Side-chain swaps in a minibinder against bacterial heat shock protein 15

The target is heat shock protein 15, a small bacterial RNA-binding protein associated with the large ribosomal subunit.

Target sequence: MAAMSGAESVRLDRWLWAARFFKTRRLAVDAIKGGKVDVDGVRAKPARAVRIGQRLVIHKGPQTFEVHVDGLSEQRGPAAQAQMLYTETPDSVRAREQQRESLRAASAAQPRPDHRPDRRDRQRLADFKRGGRH

Starting minibinder, 63 residues: SKEEQELLEIAVRQYRGKVKKIEEIMADPKYGRPALHKSLHRITKAKLAYYEKRLAEARAANQ

Structure prediction before any mutation:
């Protein structure tokens, strides 16, 4: 196999799985069908061809990742290798950091107990009130 | 602008980390795929050099 023979592309669903955005290809397909993945600004289908240099926007729960495709793989390798297939855009990194900071600030502003009482904590309090410490 | 400098600082940080990680992967025979990693290494180093130059320019402009 020559290093530069023919057009190189990978199915979107397989690439997302290989890059470890989703644990299974089925989950990647479900996300694409659910409108959670755009390629170069266009809502994609699972078989959409992905090429180096394209920009992907991936909505995964509350997070949005904007990444450039740096490499292609049909194989899912270790996390360290998978992370080399893409680079998140600086704007996307900053937006996620700003979102995390905003959520931290909102959480810090609300009163919260130090811990949630569990069943044992409630039982211990009841014993104390009945004079268990006599 | 200060916003442009911030984005460039993020980019430089990302590409420095990726270059280091790619070099670790290339030195470790368990990963395989040497043609892929050589290509990523070349591309990533070129991008790092580009963004380092851009960051230096932005810092000079913002002083």
């Amino acid at each position: 196999m020559a290093a530069m023979s023919g057009a190189e592309s990978v199915r979107l669903d397989r690439w997302l799985w290989a890059a470890r955005f989703f644990k299974t290809r089925r989950l990647a397909v479900d996300a694409i069908k659910g409108g959670k993945v755009d390629v170069d600004g266009v809502r994609a289908k699972p078989a959409r061809a992905v090429r180096i240099g394209q920009r992907l926007v991936i909505h995964k729960g509350p997070q949005t990742f904007e990444v450039h495709v740096d490499g292609l793989s049909e194989q899912r390798g270790p996390a360290a290798q998978a992370q080399m297939l893409y680079t998140e855009t600086p704007d996307s990194v900053r937006a996620r950091e700003q979102q995390r900071e905003s959520l931290r600030a909102a959480s810090a502003a609300q009163p919260r107990p130090d811990h949630r009482p569990d069943r044992r904590d409630r039982q211990r309090l009841a014993d104390f009130k009945r004079g268990g410490r006599h | 602008s200060k916003e442009e400098q911030e984005l460039l600082e993020i980019a430089v940080r990302q590409y420095r980390g990726k270059v280091k990680k790619i070099e670790e992967i290339m030195a470790d025979p368990k990963y395989g795929r040497p043609a892929l990693h050589k290509s990523l290494h070349r591309i990533t180093k070129a991008k790092l050099a580009y963004y380092e130059k851009r960051l230096a320019e932005a810092r000079a402009a913002n002083q």

The site on the target takes in strand residues His68 and Tyr86 to Glu88, a short helix bearing Ala80, Gln81 and Met84, and Pro90 in the following helix. Loops contribute Ile52, Asp70, Ser73 and Pro78. The binder faces this surface with two helices and the loop between them. All structures here are predicted, and every effect on binding is computed from them rather than measured. Each candidate is made from the parent, meaning the best design so far.

We begin with L40G, in the binder's second helix, where Leu40 rests against the target's Asp70 and Met84. Carrying this swap, the binder is predicted to attach far less firmly. Gly40 makes no lasting contact, and the binder's Arg33 and His37 lose their hydrogen bonds to target Ser73 and Gln81. Glycine probably both leaves a hollow and loosens the helix.

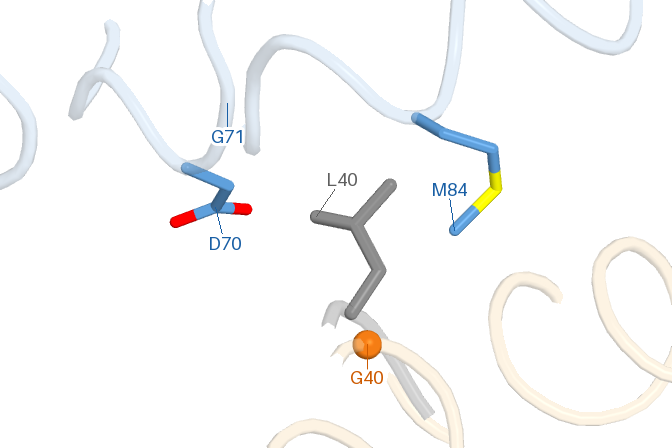
The L40G swap beside target Asp70, Gly71 and Met84, with the old side chain in gray, the new in orange and target residues in blue. In every panel, a dashed line is a polar contact in that particular model; a bond that most other predictions lack is treated as absent in the text.

G32Q changes a glycine in the binder's loop that only grazes the target's Gln81. The computed outcome is a decline in binding. Gln32 finds no steady partner, while binder Tyr31 leaves target Pro78 and binder His37 loses its hydrogen bond to Gln81. Glycine may allow a loop shape that glutamine adopts less easily.

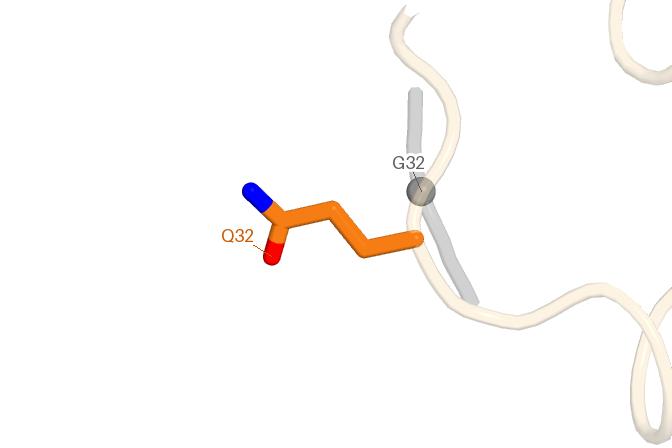
The G32Q swap, with the old binder laid onto the new pose and no target residue near enough to draw.

The next candidate pairs A11Y with Y31W. In the binder's first helix, Ala11 just reaches target Pro90; in its loop, Tyr31 lies on target Pro78 and Ala80 and makes a backbone hydrogen bond to Gln81. Modelled in the complex, this variant seems a stronger binder, and it becomes the parent. Tyr11 hydrogen-bonds to target His68 and packs against both His68 and Pro90, while Trp31 stays on Pro78 and Ala80. Either larger side chain could help by burying more surface, so the credit cannot be assigned.

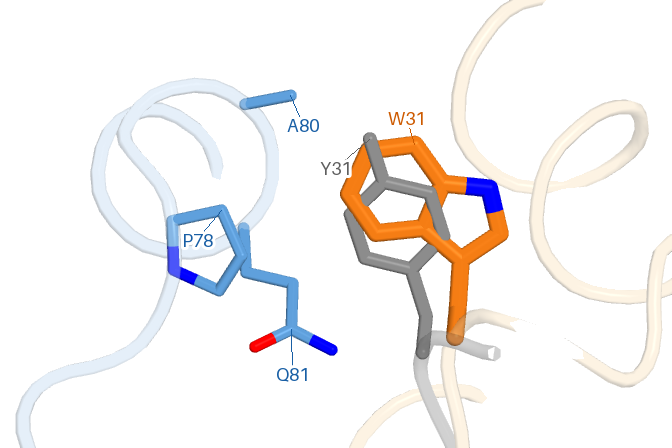
The Y31W swap with target Pro78, Ala80 and Gln81.

I22M and H37Y alter the binder's Ile22, which meets target Met84 from the first helix, and His37, which packs and hydrogen-bonds with target Gln81 from the second. The prediction is a large setback. Met22 still reaches Met84, but Tyr37 lies on Gln81 without the hydrogen bond, and the binder's loop loses contact with target Ser73, Gln75 and Ala80. One or both longer side chains may be nudging the loop away.

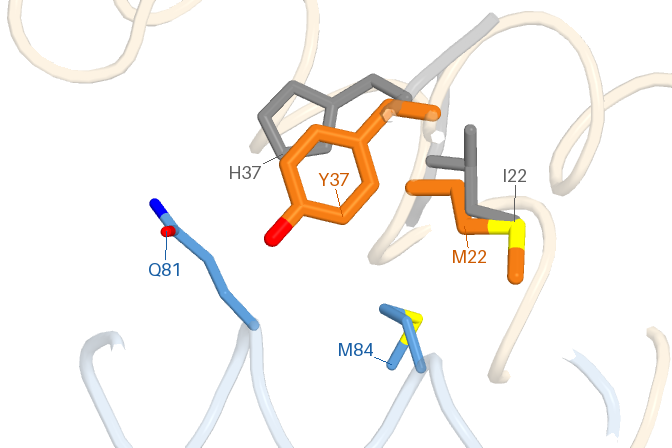
The H37Y and I22M swaps with target Gln81 and Met84.

I22V and I43V each trim a carbon from the binder, at Ile22 against target Met84 and at Ile43, in the second helix, against target Ile52. Predicted binding is higher, and both swaps pass into the parent. Val22 keeps Met84, and Val43 touches target Asp70 as well as Ile52. Smaller nonpolar groups may let the helices settle closer, though either swap could be responsible.

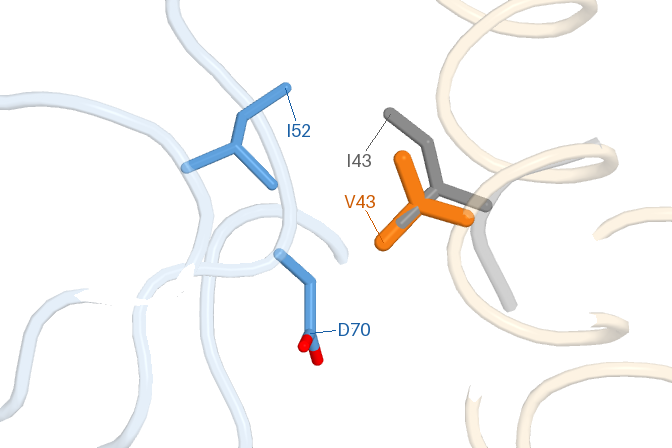
The I43V swap with target Ile52 and Asp70.

I10W replaces the binder's Ile10, which leans on target Pro90 from the first helix. The model gives essentially no change in binding, so the parent stays. Trp10 spreads over target Glu88, Thr89 and Pro90, but binder Gln14 loses its hydrogen bond to the Glu88 backbone. The gain and loss plausibly cancel.

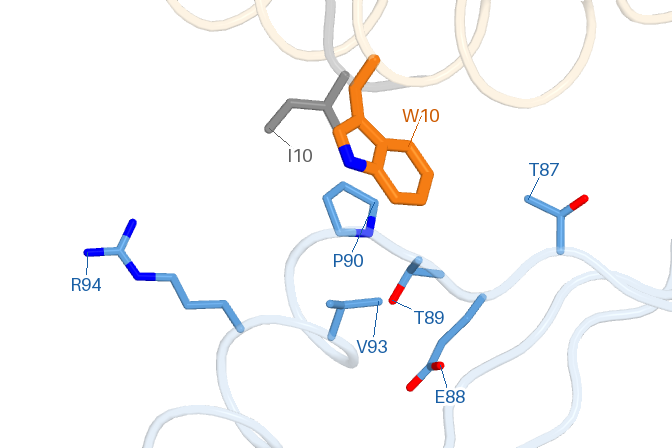
The I10W swap with nearby target residues, including Glu88, Thr89 and Pro90.

A27K and V43N involve the binder's Ala27, a first-helix residue with no steady target contact, and Val43, which sits on target Ile52 and Asp70. With these swaps, the binder is expected to hold less firmly. Lys27 stays clear of the target, and Asn43 keeps Ile52 while hydrogen-bonding to the Asp70 backbone. Binder Tyr11 and Tyr15, however, lose their packing on target His68 and Asp70. Burying a polar amide may cost more than its bond repays, although the lysine could also contribute.

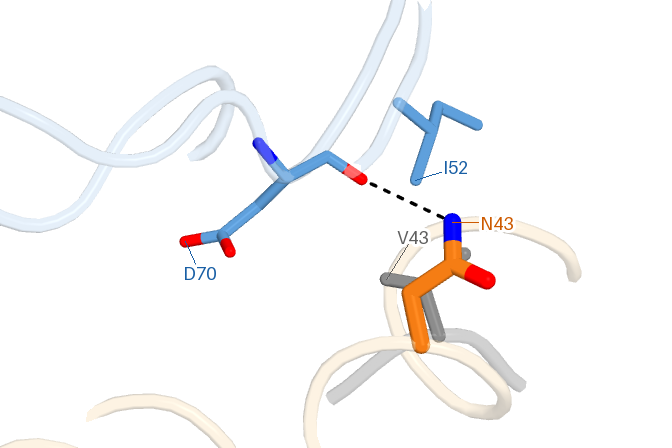
The V43N swap with target Ile52 and Asp70.

L40F and V43Y put aromatic rings on the binder's second helix, where Leu40 contacts target Asp70 and Met84, and Val43 contacts Ile52 and Asp70. The predicted result is a steep decline. Phe40 trades Asp70 for target Gly71 and Leu85, and Tyr43 keeps the valine's partners. Binder Tyr15 no longer packs on Asp70, and Arg33 loses its bond to target Ser73. The rings are probably too bulky, at least together, for this close fit.

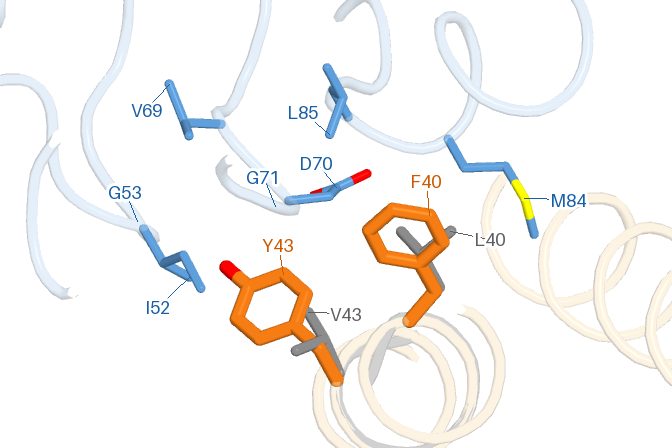
The L40F and V43Y swaps near target Ile52, Asp70, Gly71, Met84 and Leu85, with the old binder laid onto the new pose.

R33T comes with K47H. In the parent, loop residue Arg33 hydrogen-bonds to target Ser73 and Gln81, and Lys47 in the second helix brushes target His68. In the modelled complex this looks a much weaker binder. Thr33 has no steady contact, His47 only skims target Asp70, and the pose shifts, parting binder Tyr11 from His68. The damage may come from that wider movement, which either swap could cause.

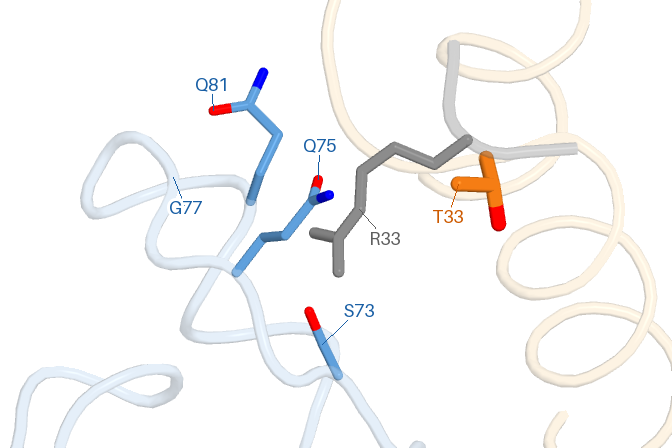
The R33T swap with target Ser73, Gln75, Gly77 and Gln81.

Y11Q exchanges the binder's Tyr11, which hydrogen-bonds to target His68 and packs against His68 and Pro90. The change is computed to be about neutral, and the parent keeps its tyrosine. Gln11 retains only Pro90, which suggests that the His68 contacts are dispensable.

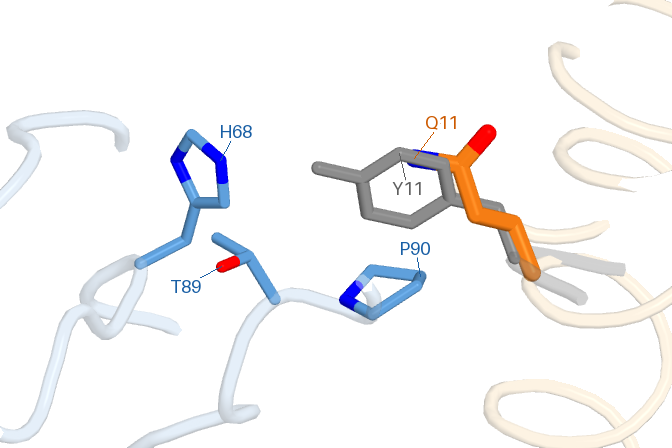
The Y11Q swap with target His68, Thr89 and Pro90.

W31Y and R33S both fall in the binder's loop. Trp31 now covers target Pro78, Ala80 and Gln81, with a backbone hydrogen bond to the last, and Arg33 bonds to target Ser73 and Gln81. Predicted binding holds roughly steady, and neither swap is kept. Tyr31 lies on Pro78 and Gln81, while Ser33 scarcely reaches Gln81. Unless the swaps offset each other, either ring serves at 31 and the arginine's bonds are not essential.

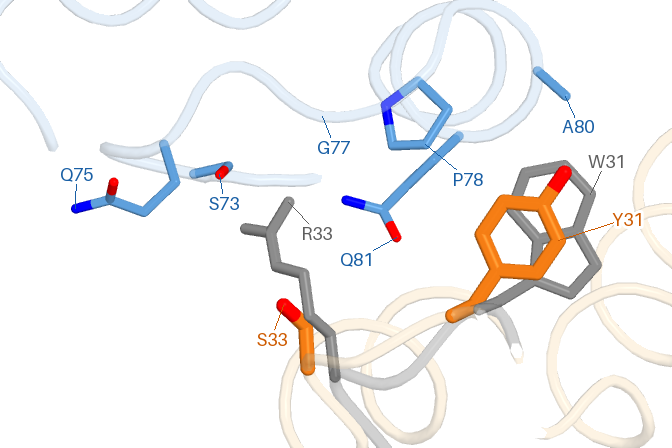
The W31Y and R33S swaps with target Ser73, Gln75, Pro78, Ala80 and Gln81.

Y15T and K18H lie in the middle of the binder's first helix. Tyr15 hydrogen-bonds to target Asp70 and packs against Asp70 and Thr87; Lys18 lies along Thr87 and bonds to the target backbone at Gln83 and Tyr86. The prediction is a far worse binder. Thr15 loses touch with the target, and binder Tyr11 leaves target His68. His18 makes hydrogen bonds of its own, to Asp70, Thr87 and the backbone of target Met84, but these apparently cannot replace what the tyrosine ring and the long, charged lysine supply together.

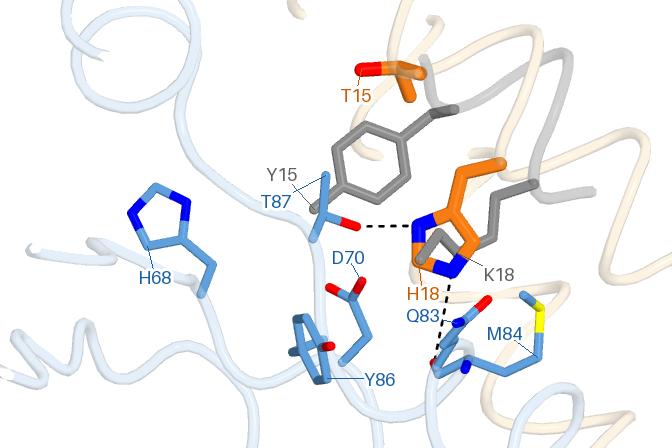
The K18H and Y15T swaps with target Asp70, Gln83, Met84, Tyr86 and Thr87.

Q14N and K18N shorten two binder residues that rest on target Thr87 and hydrogen-bond to the target backbone, Gln14 at Glu88 and Lys18 at Gln83 and Tyr86. This candidate is predicted to attach far more weakly. It cannot be placed reliably on the target, so there are no new contacts to read. Asparagine may be too short to reach the backbone from one or both positions.

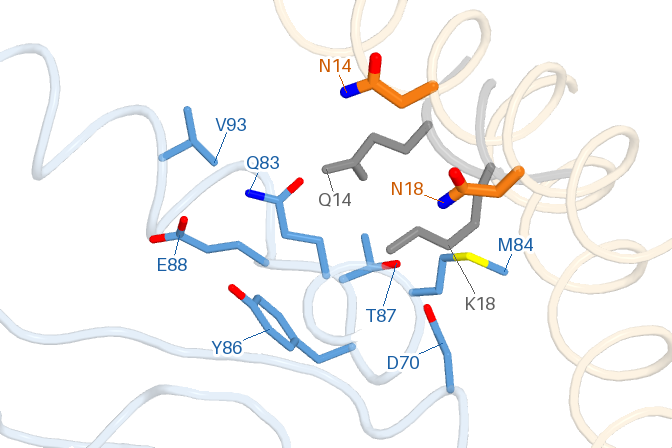
The K18N and Q14N swaps with target Gln83, Met84, Tyr86, Thr87 and Glu88.

W31Y now appears with S39L. The binder's Trp31 covers target Pro78, Ala80 and Gln81, and Ser39, in the second helix, lightly touches target Ile52. The computed outcome is a sharp decline. Tyr31 still sits on Pro78 and Ala80, and Leu39 is as marginal to Ile52 as the serine, so the contacts do not explain it. The earlier tolerance of Tyr31 casts suspicion on the leucine without proving the case.

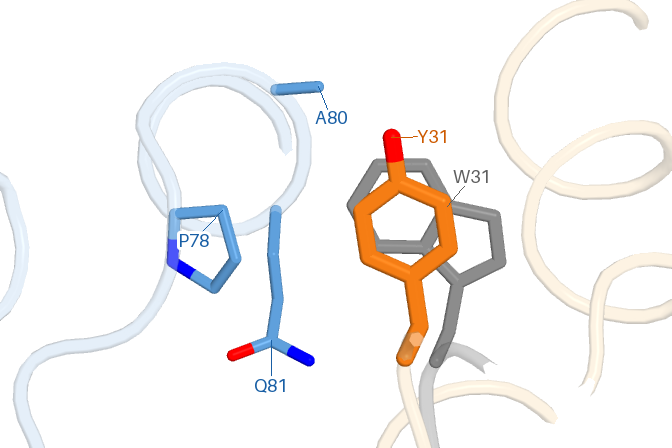
The W31Y swap with target Pro78, Ala80 and Gln81.

V22R replaces the binder's Val22, which sits against target Met84. As modelled, the variant appears a much weaker binder, and no trustworthy pose emerges. A long, charged side chain probably cannot be accommodated where valine or isoleucine meets the nonpolar methionine.

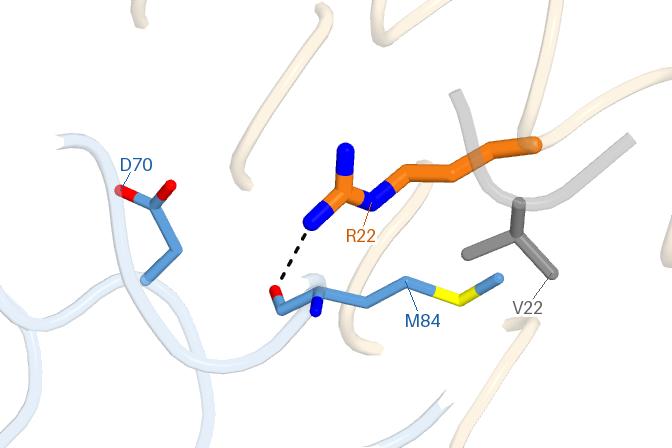
The V22R swap with target Asp70 and Met84.

I25M changes the binder's Ile25, late in the first helix, which also contacts target Met84. The prediction is an improvement, and this candidate becomes the parent. Met25 keeps Met84 and adds target Ala80 and Gln81. Its longer, unbranched chain seems better able to lie along the target's short helix.

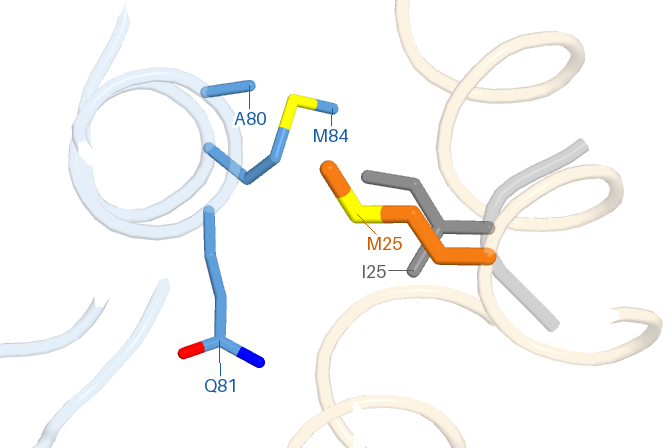
The I25M swap with target Ala80, Gln81 and Met84.

R33L and L36S alter the binder's Arg33, here bonded to target Ser73 and lying against Gln75, and Leu36, which rests on target Gln81 from the second helix. Predicted binding is far lower. Neither new residue holds a contact, binder Met25 leaves target Ala80, and binder His37 loses its bond to Gln81. Since serine is tolerated at 33 alongside W31Y, the loss of Leu36 may matter more, but leucine at 33 could carry its own penalty.

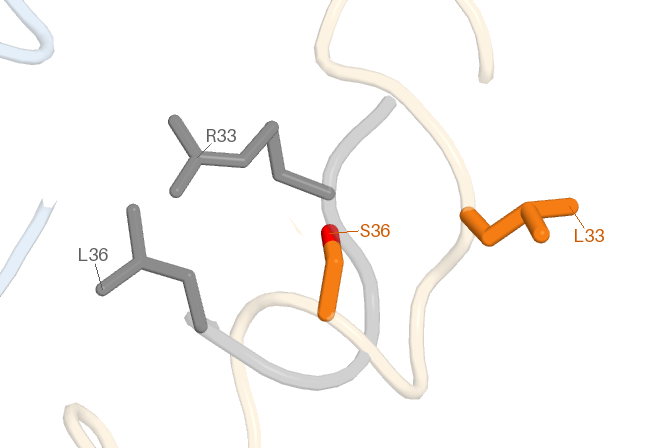
The R33L and L36S swaps, with the old binder laid onto the new pose and no target residue near enough to draw.

The best design of the series carries A11Y, I22V, I25M, Y31W and I43V. Its interface is confidently modelled, and it is predicted to bind far better than the start.

Final sequence: SKEEQELLEIYVRQYRGKVKKVEEMMADPKWGRPALHKSLHRVTKAKLAYYEKRLAEARAANQ

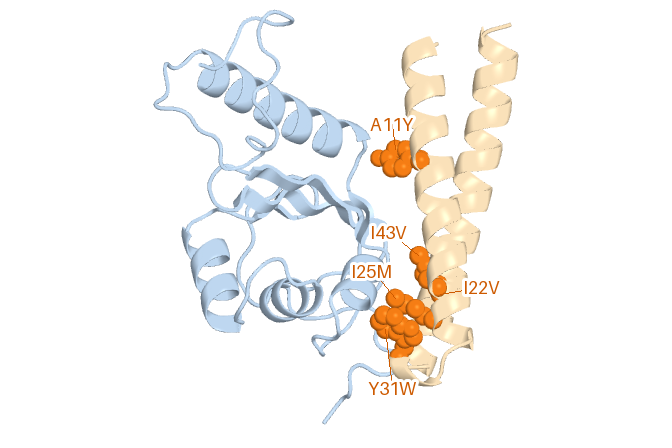
The whole final complex, with the target in pale blue, the binder in pale orange and side chains that differ from the start as orange spheres.

The predictions favor a binder that surrounds the target's Met84 with well-fitted nonpolar side chains: a compact one such as valine at binder position 22, methionine at 25 and leucine at 40, with valine at 43 against target Ile52 and Asp70. They also favor keeping the binder's Gln14, Tyr15 and Lys18, tested only in pairs, which gather around target Thr87 and have the reach to hydrogen-bond to Asp70 and the exposed target backbone. In and beside the binder's loop, they favor an aromatic ring at 31 over target Pro78, glycine at 32, and probably Leu36 and His37 next to target Gln81. Binder positions 10 and 11 appear more forgiving, and 33 can take serine in at least one setting.

The clearest things to avoid in the binder are glycine at 40, arginine at 22 and glutamine at 32. Paired swaps also argue against aromatic bulk at 40 and 43, asparagine at 43, leucine at 39, and shorter side chains at 14, 15 and 18. On this target, a new contact is seldom predicted to help if it costs the packing and hydrogen bonds at the centre of the site.